Changing a minibinder against a death-on-curing family protein

The target is a death-on-curing family protein from Verrucomicrobiota, or possibly one domain of it.

Target sequence: MSEPIFLSFAEVQTLHVLSLQRYGGLHGIRDQGGVESAVEQPKNTFYYGGGDLFDVAAAYAFHIAQAQAFLDGNKRTGLAAALAFLERNNLVALYEWEELYRVMIEIAERRCGKEALAEIFRAAFPTGSGLLE

Starting binder sequence: KLSDEEYLELMSELFNDPEYKKKLEEIKEADKKDPEELKKKEDEFYEFLKEKLKDKPGLWFVVTAAKQIFTMPR

Every structure and effect described here comes from comparing computed models, and none has been measured.

1. D34S replaces the binder's Asp34, a loop residue with no lasting contact with the target. Is the predicted effect on affinity positive, negative or null? Essentially null. Serine also stays clear of the target, so the lost charge probably has little bearing on the interface. The starting binder remains the working design.

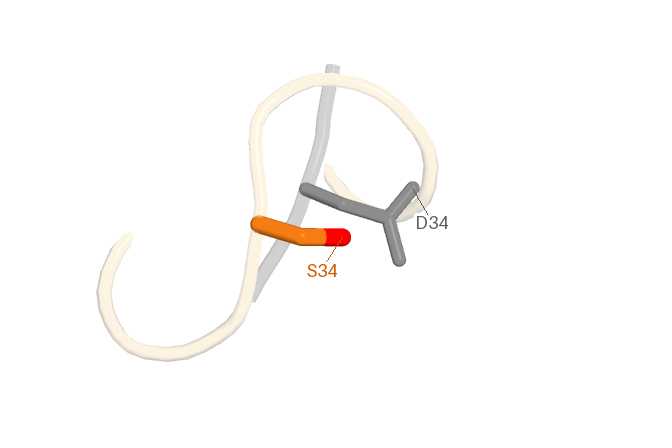
D34S is shown with the old side chain in gray and the new one in orange; target residues, blue in these close-ups, are too distant to appear here. Each close-up shows one of several predicted models, with close polar atoms joined by dashes; the text goes by what most predictions agree on, which may be fewer bonds.

2. The binder ends in Arg74, whose positive charge lies close to that of the target's Arg22. Does R74N affect how it binds? In the prediction, it doesn't appear to. Asparagine removes the like-charge pairing and rests against the target's Tyr23, but any repulsion at this chain end may have been mild to begin with. Arg74 stays.

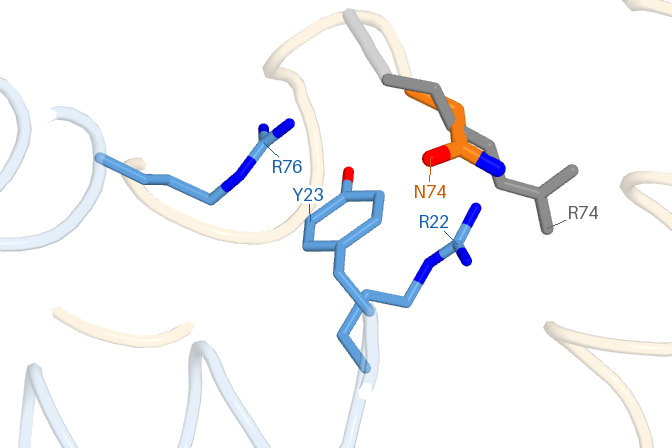
R74N is shown with the target's Arg22, Tyr23 and Arg76.

3. Phe61, in the binder's fourth helix, lies against the target's Leu7, Glu11, Leu15 and Ala84. What happens to affinity when F61N is introduced? Predicted affinity falls sharply. Asparagine leaves all these partners and touches the target's Arg88 instead, while contacts shift elsewhere. The ring's fit to this largely nonpolar patch seems to be something a small amide cannot replace, and the variant is set aside.

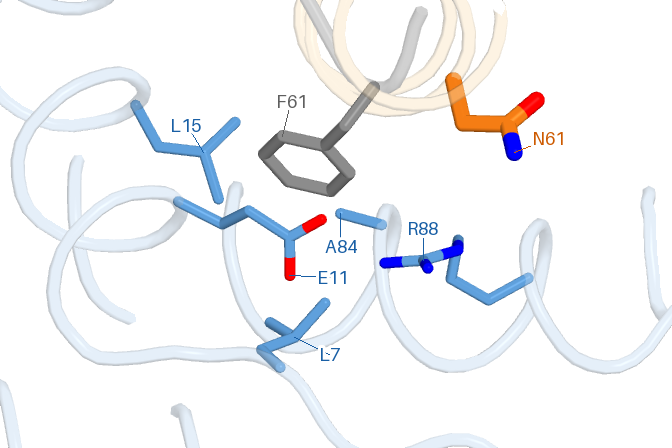
F61N is shown with the target's Leu7, Glu11, Leu15, Ala84 and Arg88.

4. Further along that helix, the binder's Ile69 nestles among the target's Leu15, Leu18, Ser19, Tyr23 and Ala80. How does I69N alter recognition of the target? Modelled recognition becomes much worse. Asparagine reaches only Ser19. Although similar in size to isoleucine, it is polar, and these mostly hydrophobic surroundings probably offer little to repay the water it must shed. Ile69 is retained.

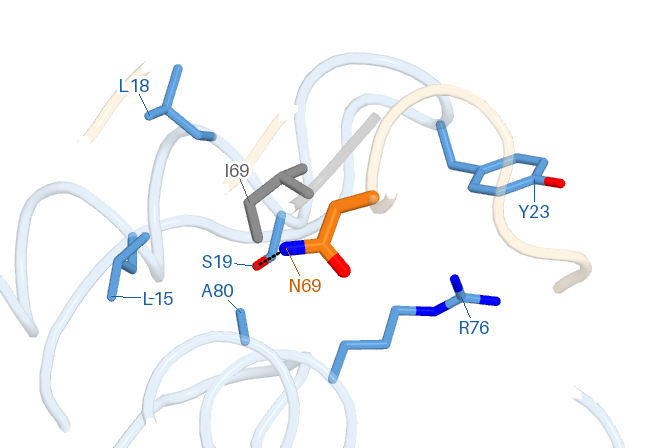
I69N is shown with the target's Leu15, Leu18, Ser19, Tyr23, Arg76 and Ala80.

5. The binder's neighboring Gln68 touches the target's Leu83 and Ala84 and forms a hydrogen bond with its Glu87. So if we introduce Q68I, does binding go down? No, it is predicted to go up. Isoleucine gives up the hydrogen bond, keeps Leu83 and Ala84, and adds the target's Ala80. The binder's Pro73 also gains contact with the target's Tyr101, including a backbone hydrogen bond. Covering this nonpolar helix face is apparently worth more than the bond to Glu87. Q68I enters the working design.

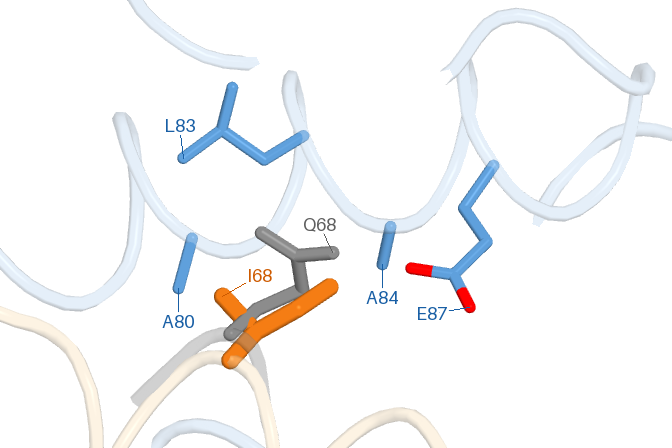
Q68I is shown with the target's Ala80, Leu83, Ala84 and Glu87.

6. I68D puts aspartate in place of the binder's new isoleucine, which covers the target's Ala80, Leu83 and Ala84. Is the expected effect positive, negative or null? Strongly negative. The variant has no reliably placed complex, so its contacts cannot be read. A plausible cause is the cost of burying a negative charge on a nonpolar surface, near the target's equally negative Glu87. Ile68 stays.

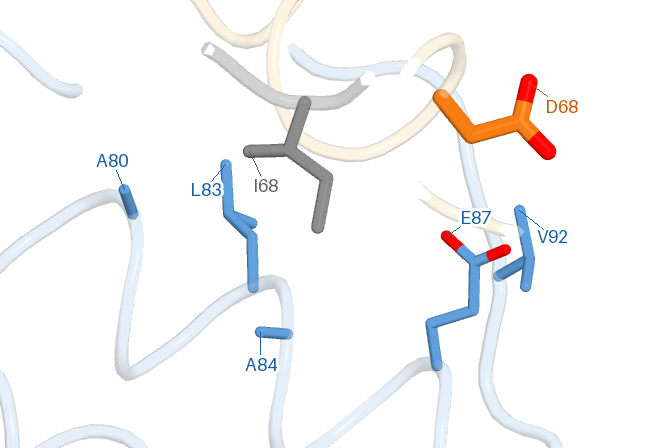
I68D, laid onto the earlier design's pose, is shown with the target's Ala80, Leu83, Ala84, Glu87 and Val92.

7. In the working design, Asp4 of the first helix touches the target's Ala10. Does lengthening it with D4E affect binding? Not noticeably, according to the prediction. Glutamate contacts the target's Phe9 and Ala10 and forms a hydrogen bond to the Ala10 backbone. Other contacts come and go, including a loss between the binder's Ile69 and the target's Leu15, so gains and losses may cancel. The change is not kept.

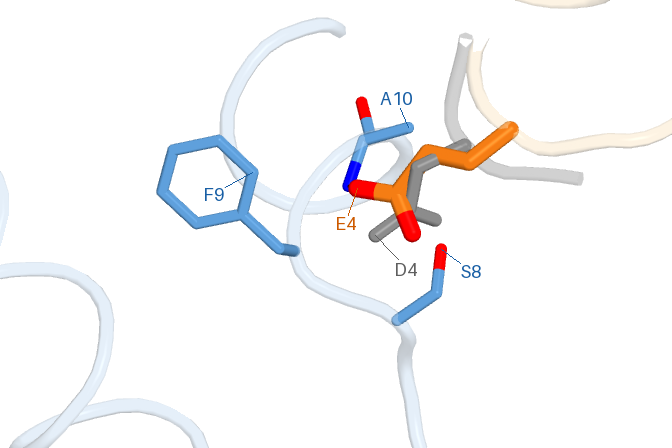
D4E is shown with the target's Ser8, Phe9 and Ala10.

8. The binder's small Ala65, in the fourth helix, sits against the target's Leu15. What happens to affinity with A65N? Computed affinity drops steeply. Asparagine meets the target's Ala80 instead, and the binder's Phe61 and Ile68 lose the target's Leu7 and Ala80, respectively. A larger, polar side chain probably fits poorly here and disturbs how the helix sits. Alanine remains.

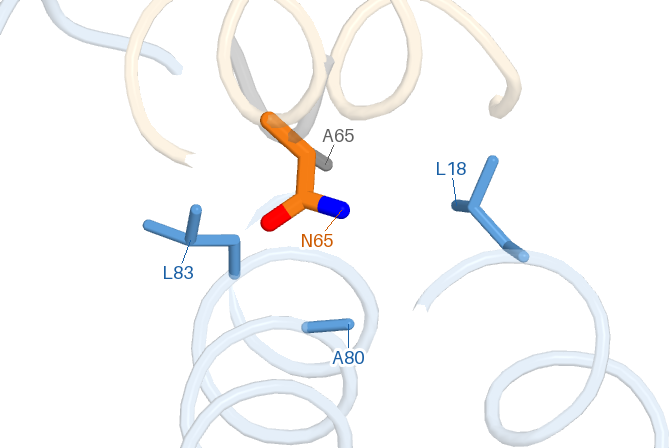
A65N is shown with the target's Leu18, Ala80 and Leu83, with the old binder laid onto the new pose.

9. Phe70, at the end of the binder's fourth helix, leans on the target's Arg22. How does F70M alter recognition? Predicted recognition is about unchanged. Methionine lies against the same arginine, which suggests that a flexible nonpolar chain can do this job as well as a ring. The working design keeps Phe70.

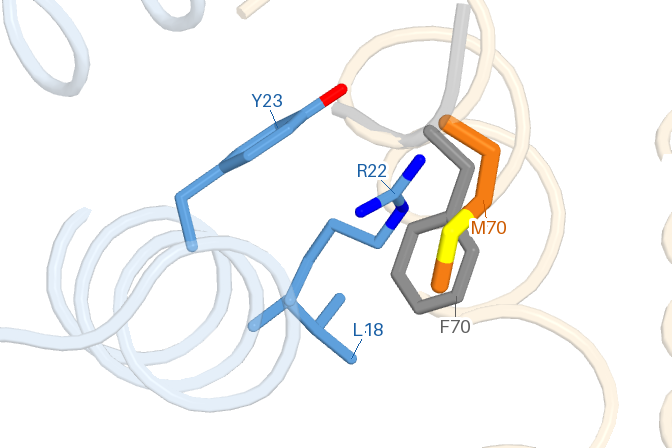
F70M is shown with the target's Leu18, Arg22 and Tyr23.

10. The binder's Ile27, in the second helix, also touches the target's Arg22. If we introduce the much bulkier I27W, does binding go down? No, it holds about steady in the model. Tryptophan keeps the contact, while the salt bridge from the binder's Asp31 to that arginine disappears and other contacts rearrange. There seems to be room for the ring but no net benefit, so Ile27 stays.

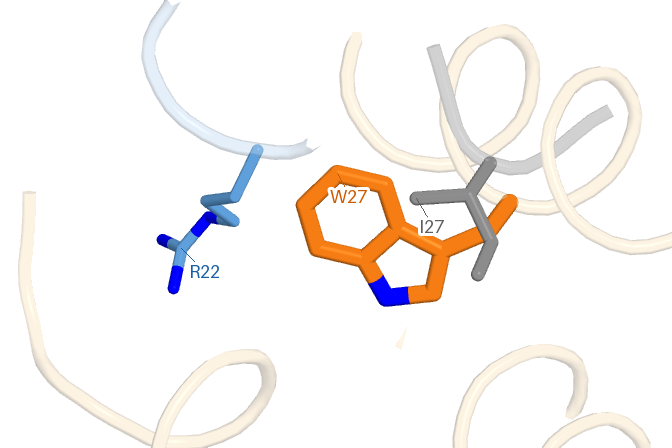
I27W is shown with the target's Arg22.

11. I69R returns to the binder's Ile69, which now contacts the target's Leu15, Leu18, Ser19 and Ala80. Is the predicted effect positive, negative or null? Negative, by a wide margin. The model cannot settle on a trustworthy binding arrangement, leaving no new contacts to interpret. Arginine is long and charged, and together with the asparagine result this suggests that the site prefers a compact hydrocarbon. The variant is discarded.

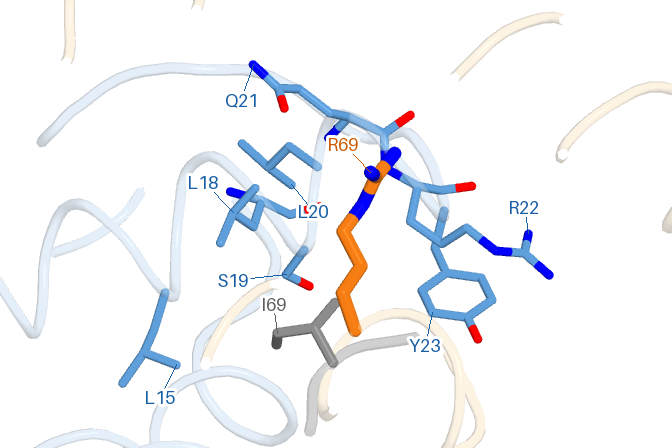
I69R, laid onto the earlier design's pose, is shown with the target's Leu15 and the stretch from Leu18 to Tyr23.

12. F70E places a negative charge where the binder's Phe70 meets the target's positive Arg22. Does this affect binding? It seems to: predicted binding weakens. Glutamate forms no salt bridge, nor any persistent contact with the target, and the binder's Ile27 loses Arg22 too. Since methionine was tolerated, the position probably works by laying nonpolar surface along the arginine. Phe70 is retained.

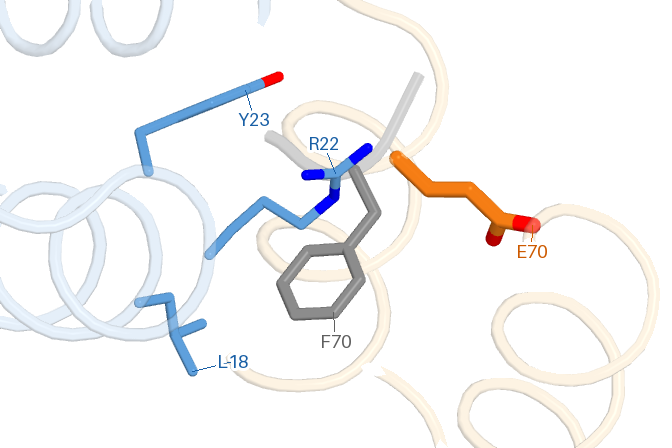
F70E is shown with the target's Leu18, Arg22 and Tyr23.

13. F61I swaps the binder's ring against the target's Leu7, Glu11, Leu15 and Ala84 for a branched hydrocarbon. What happens to affinity? It is expected to stay much the same. Isoleucine touches the target's Glu11, Thr14 and Leu15, while the binder's Trp60 takes over Leu7 and forms a hydrogen bond with Glu11. Holding on to Leu15, with this help from a neighbor, may make up for the missing ring. With no clear gain, Phe61 stays.

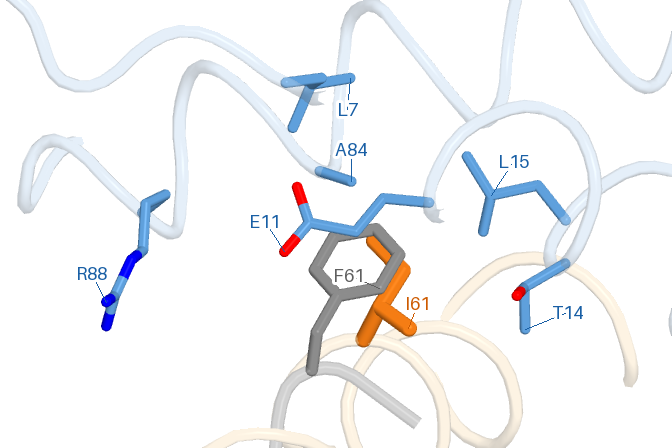
F61I is shown with the target's Leu7, Glu11, Thr14, Leu15, Ala84 and Arg88.

14. Phe15, in the binder's first helix, rests on the target's Val17, Leu18 and Gln21. How does adding a hydroxyl with F15Y alter recognition? Modelled recognition improves. Tyrosine keeps Val17 and Gln21 but loses Leu18. Elsewhere, the binder's Asp4 gains the target's Phe9 and a hydrogen bond to the Ala10 backbone, and the binder's Asp31 lies closer against the target's Arg22. No hydrogen bond from the hydroxyl to the target appears, so the local contacts do not explain the gain; a subtle reseating of the binder is one possibility. F15Y joins Q68I in the working design.

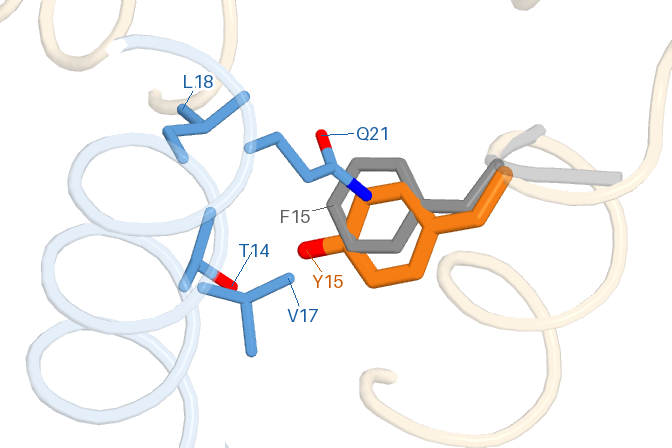
F15Y is shown with the target's Thr14, Val17, Leu18 and Gln21.

15. The binder's Ser12 belongs to the same helix but has no regular partner on the target. If we add a charge with S12E, does binding go down? No, the prediction holds steady. Glutamate finds no partner either, and probably just faces solvent. The change is left out.

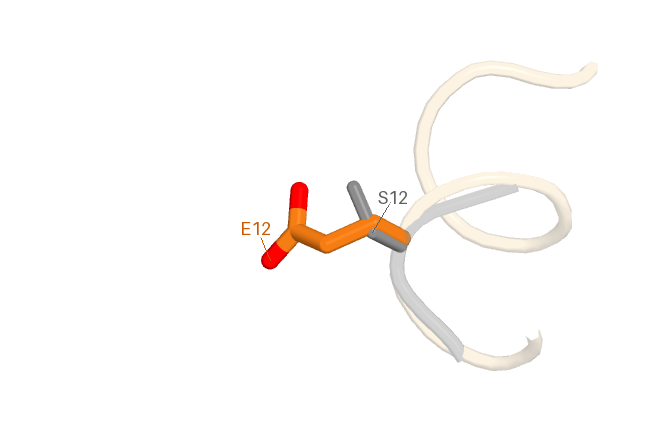
S12E is shown with no target residue near enough to draw.

16. Thr64, in the binder's fourth helix, touches the target's Glu87. Is the computed effect of T64L positive, negative or null? About null. Leucine touches the same glutamate and nothing new. Extra hydrocarbon probably earns little when its only partner is a charged residue, and Thr64 remains.

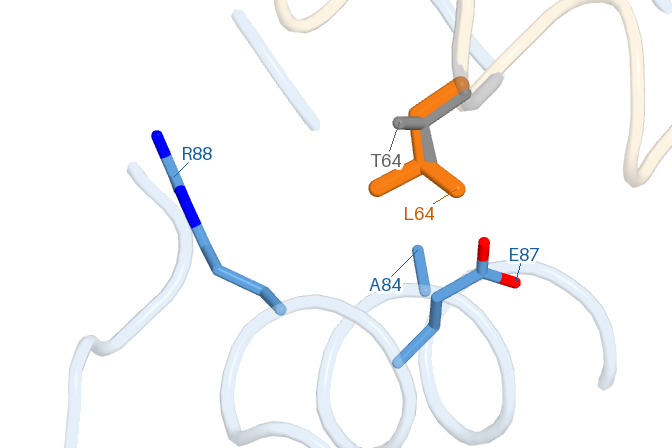
T64L is shown with the target's Ala84, Glu87 and Arg88.

17. E5K reverses the charge of Glu5, a residue in the binder's first helix that does not engage the target. Does it affect binding? It doesn't appear to in the model. Lysine stays out of contact as well, which likely explains the tolerance. A backbone hydrogen bond between the binder's Arg74 and the target's Arg76 disappears without evident cost. Glu5 is kept.

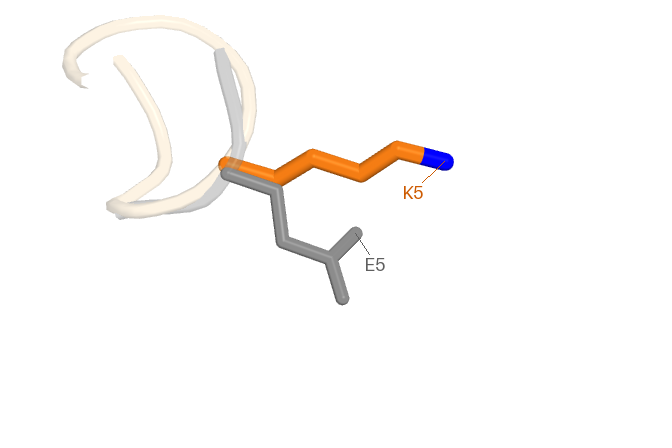
E5K is shown without target residues, as none lies close by.

18. F61L tries leucine in place of the binder's Phe61, still set against the target's Leu7, Glu11, Leu15 and Ala84. What happens to affinity? Predicted affinity falls a long way. Leucine retains only Glu11, and both ends of the binder lose hydrogen bonds: Asp4 to the target's Ser8, and Pro73 to the target's Tyr101. Isoleucine was tolerated, though in an earlier working design, so hydrophobicity alone seems insufficient and shape probably matters. Both leucine and asparagine lose Leu15, which phenylalanine and isoleucine reach. The change is rejected.

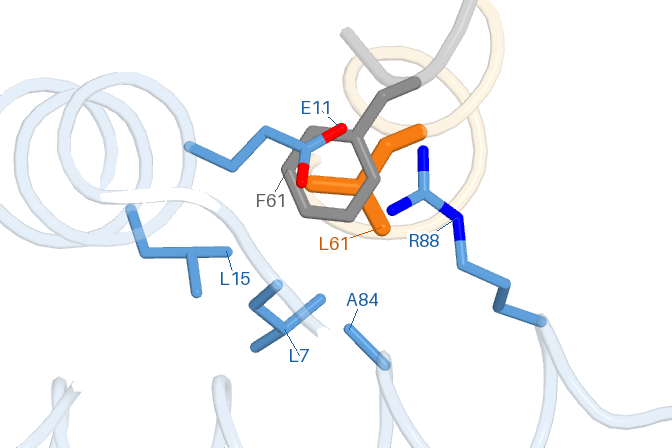
F61L is shown with the target's Leu7, Glu11, Leu15, Ala84 and Arg88.

The best design overall carries Q68I and F15Y. It is predicted to bind far better than the starting binder, and its interface is modelled with confidence.

Final binder sequence: KLSDEEYLELMSELYNDPEYKKKLEEIKEADKKDPEELKKKEDEFYEFLKEKLKDKPGLWFVVTAAKIIFTMPR

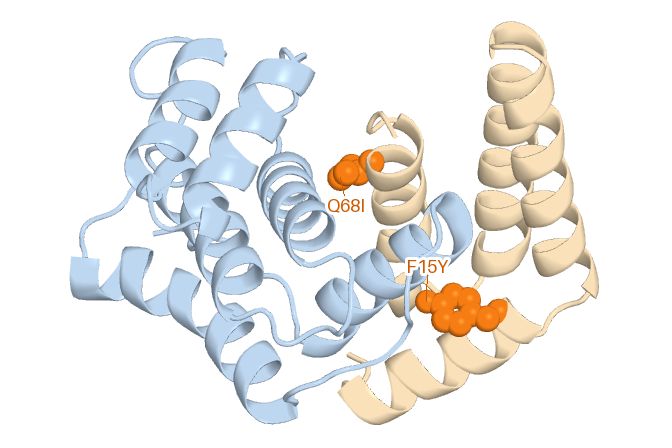
The final complex is shown with the target in pale blue, the binder in pale orange and the changed side chains, Tyr15 and Ile68, as orange spheres.

What does this target want from a binder? Above all, the predictions favor a well-fitted nonpolar face on the binder's fourth helix, covering the target's Leu15, Leu18, Ala80, Leu83 and Ala84. That means phenylalanine at binder position 61, with isoleucine a workable substitute, a small alanine at 65, and isoleucine at 68 and 69. They disfavor asparagine at 61, 65 or 69, charge at 68 or 69, and even leucine at 61.

Around that core, the predictions favor tyrosine at binder position 15, beside the target's Val17 and Gln21, and a nonpolar side chain such as phenylalanine or methionine at 70, where glutamate does worse despite the nearby arginine. The binder's Tyr20, Leu24 and Lys28 meet the target's Gln21, its Asp31 pairs with the target's Arg22, and its Met72 and Pro73 reach the target's Trp97, but no variant tests these residues directly. The changes tried at binder positions 4, 27, 64 and 74, and at the non-contacting positions 5, 12 and 34, make little predicted difference. The models mainly reward side chains whose shape and nonpolar surface match the target's hydrophobic patch.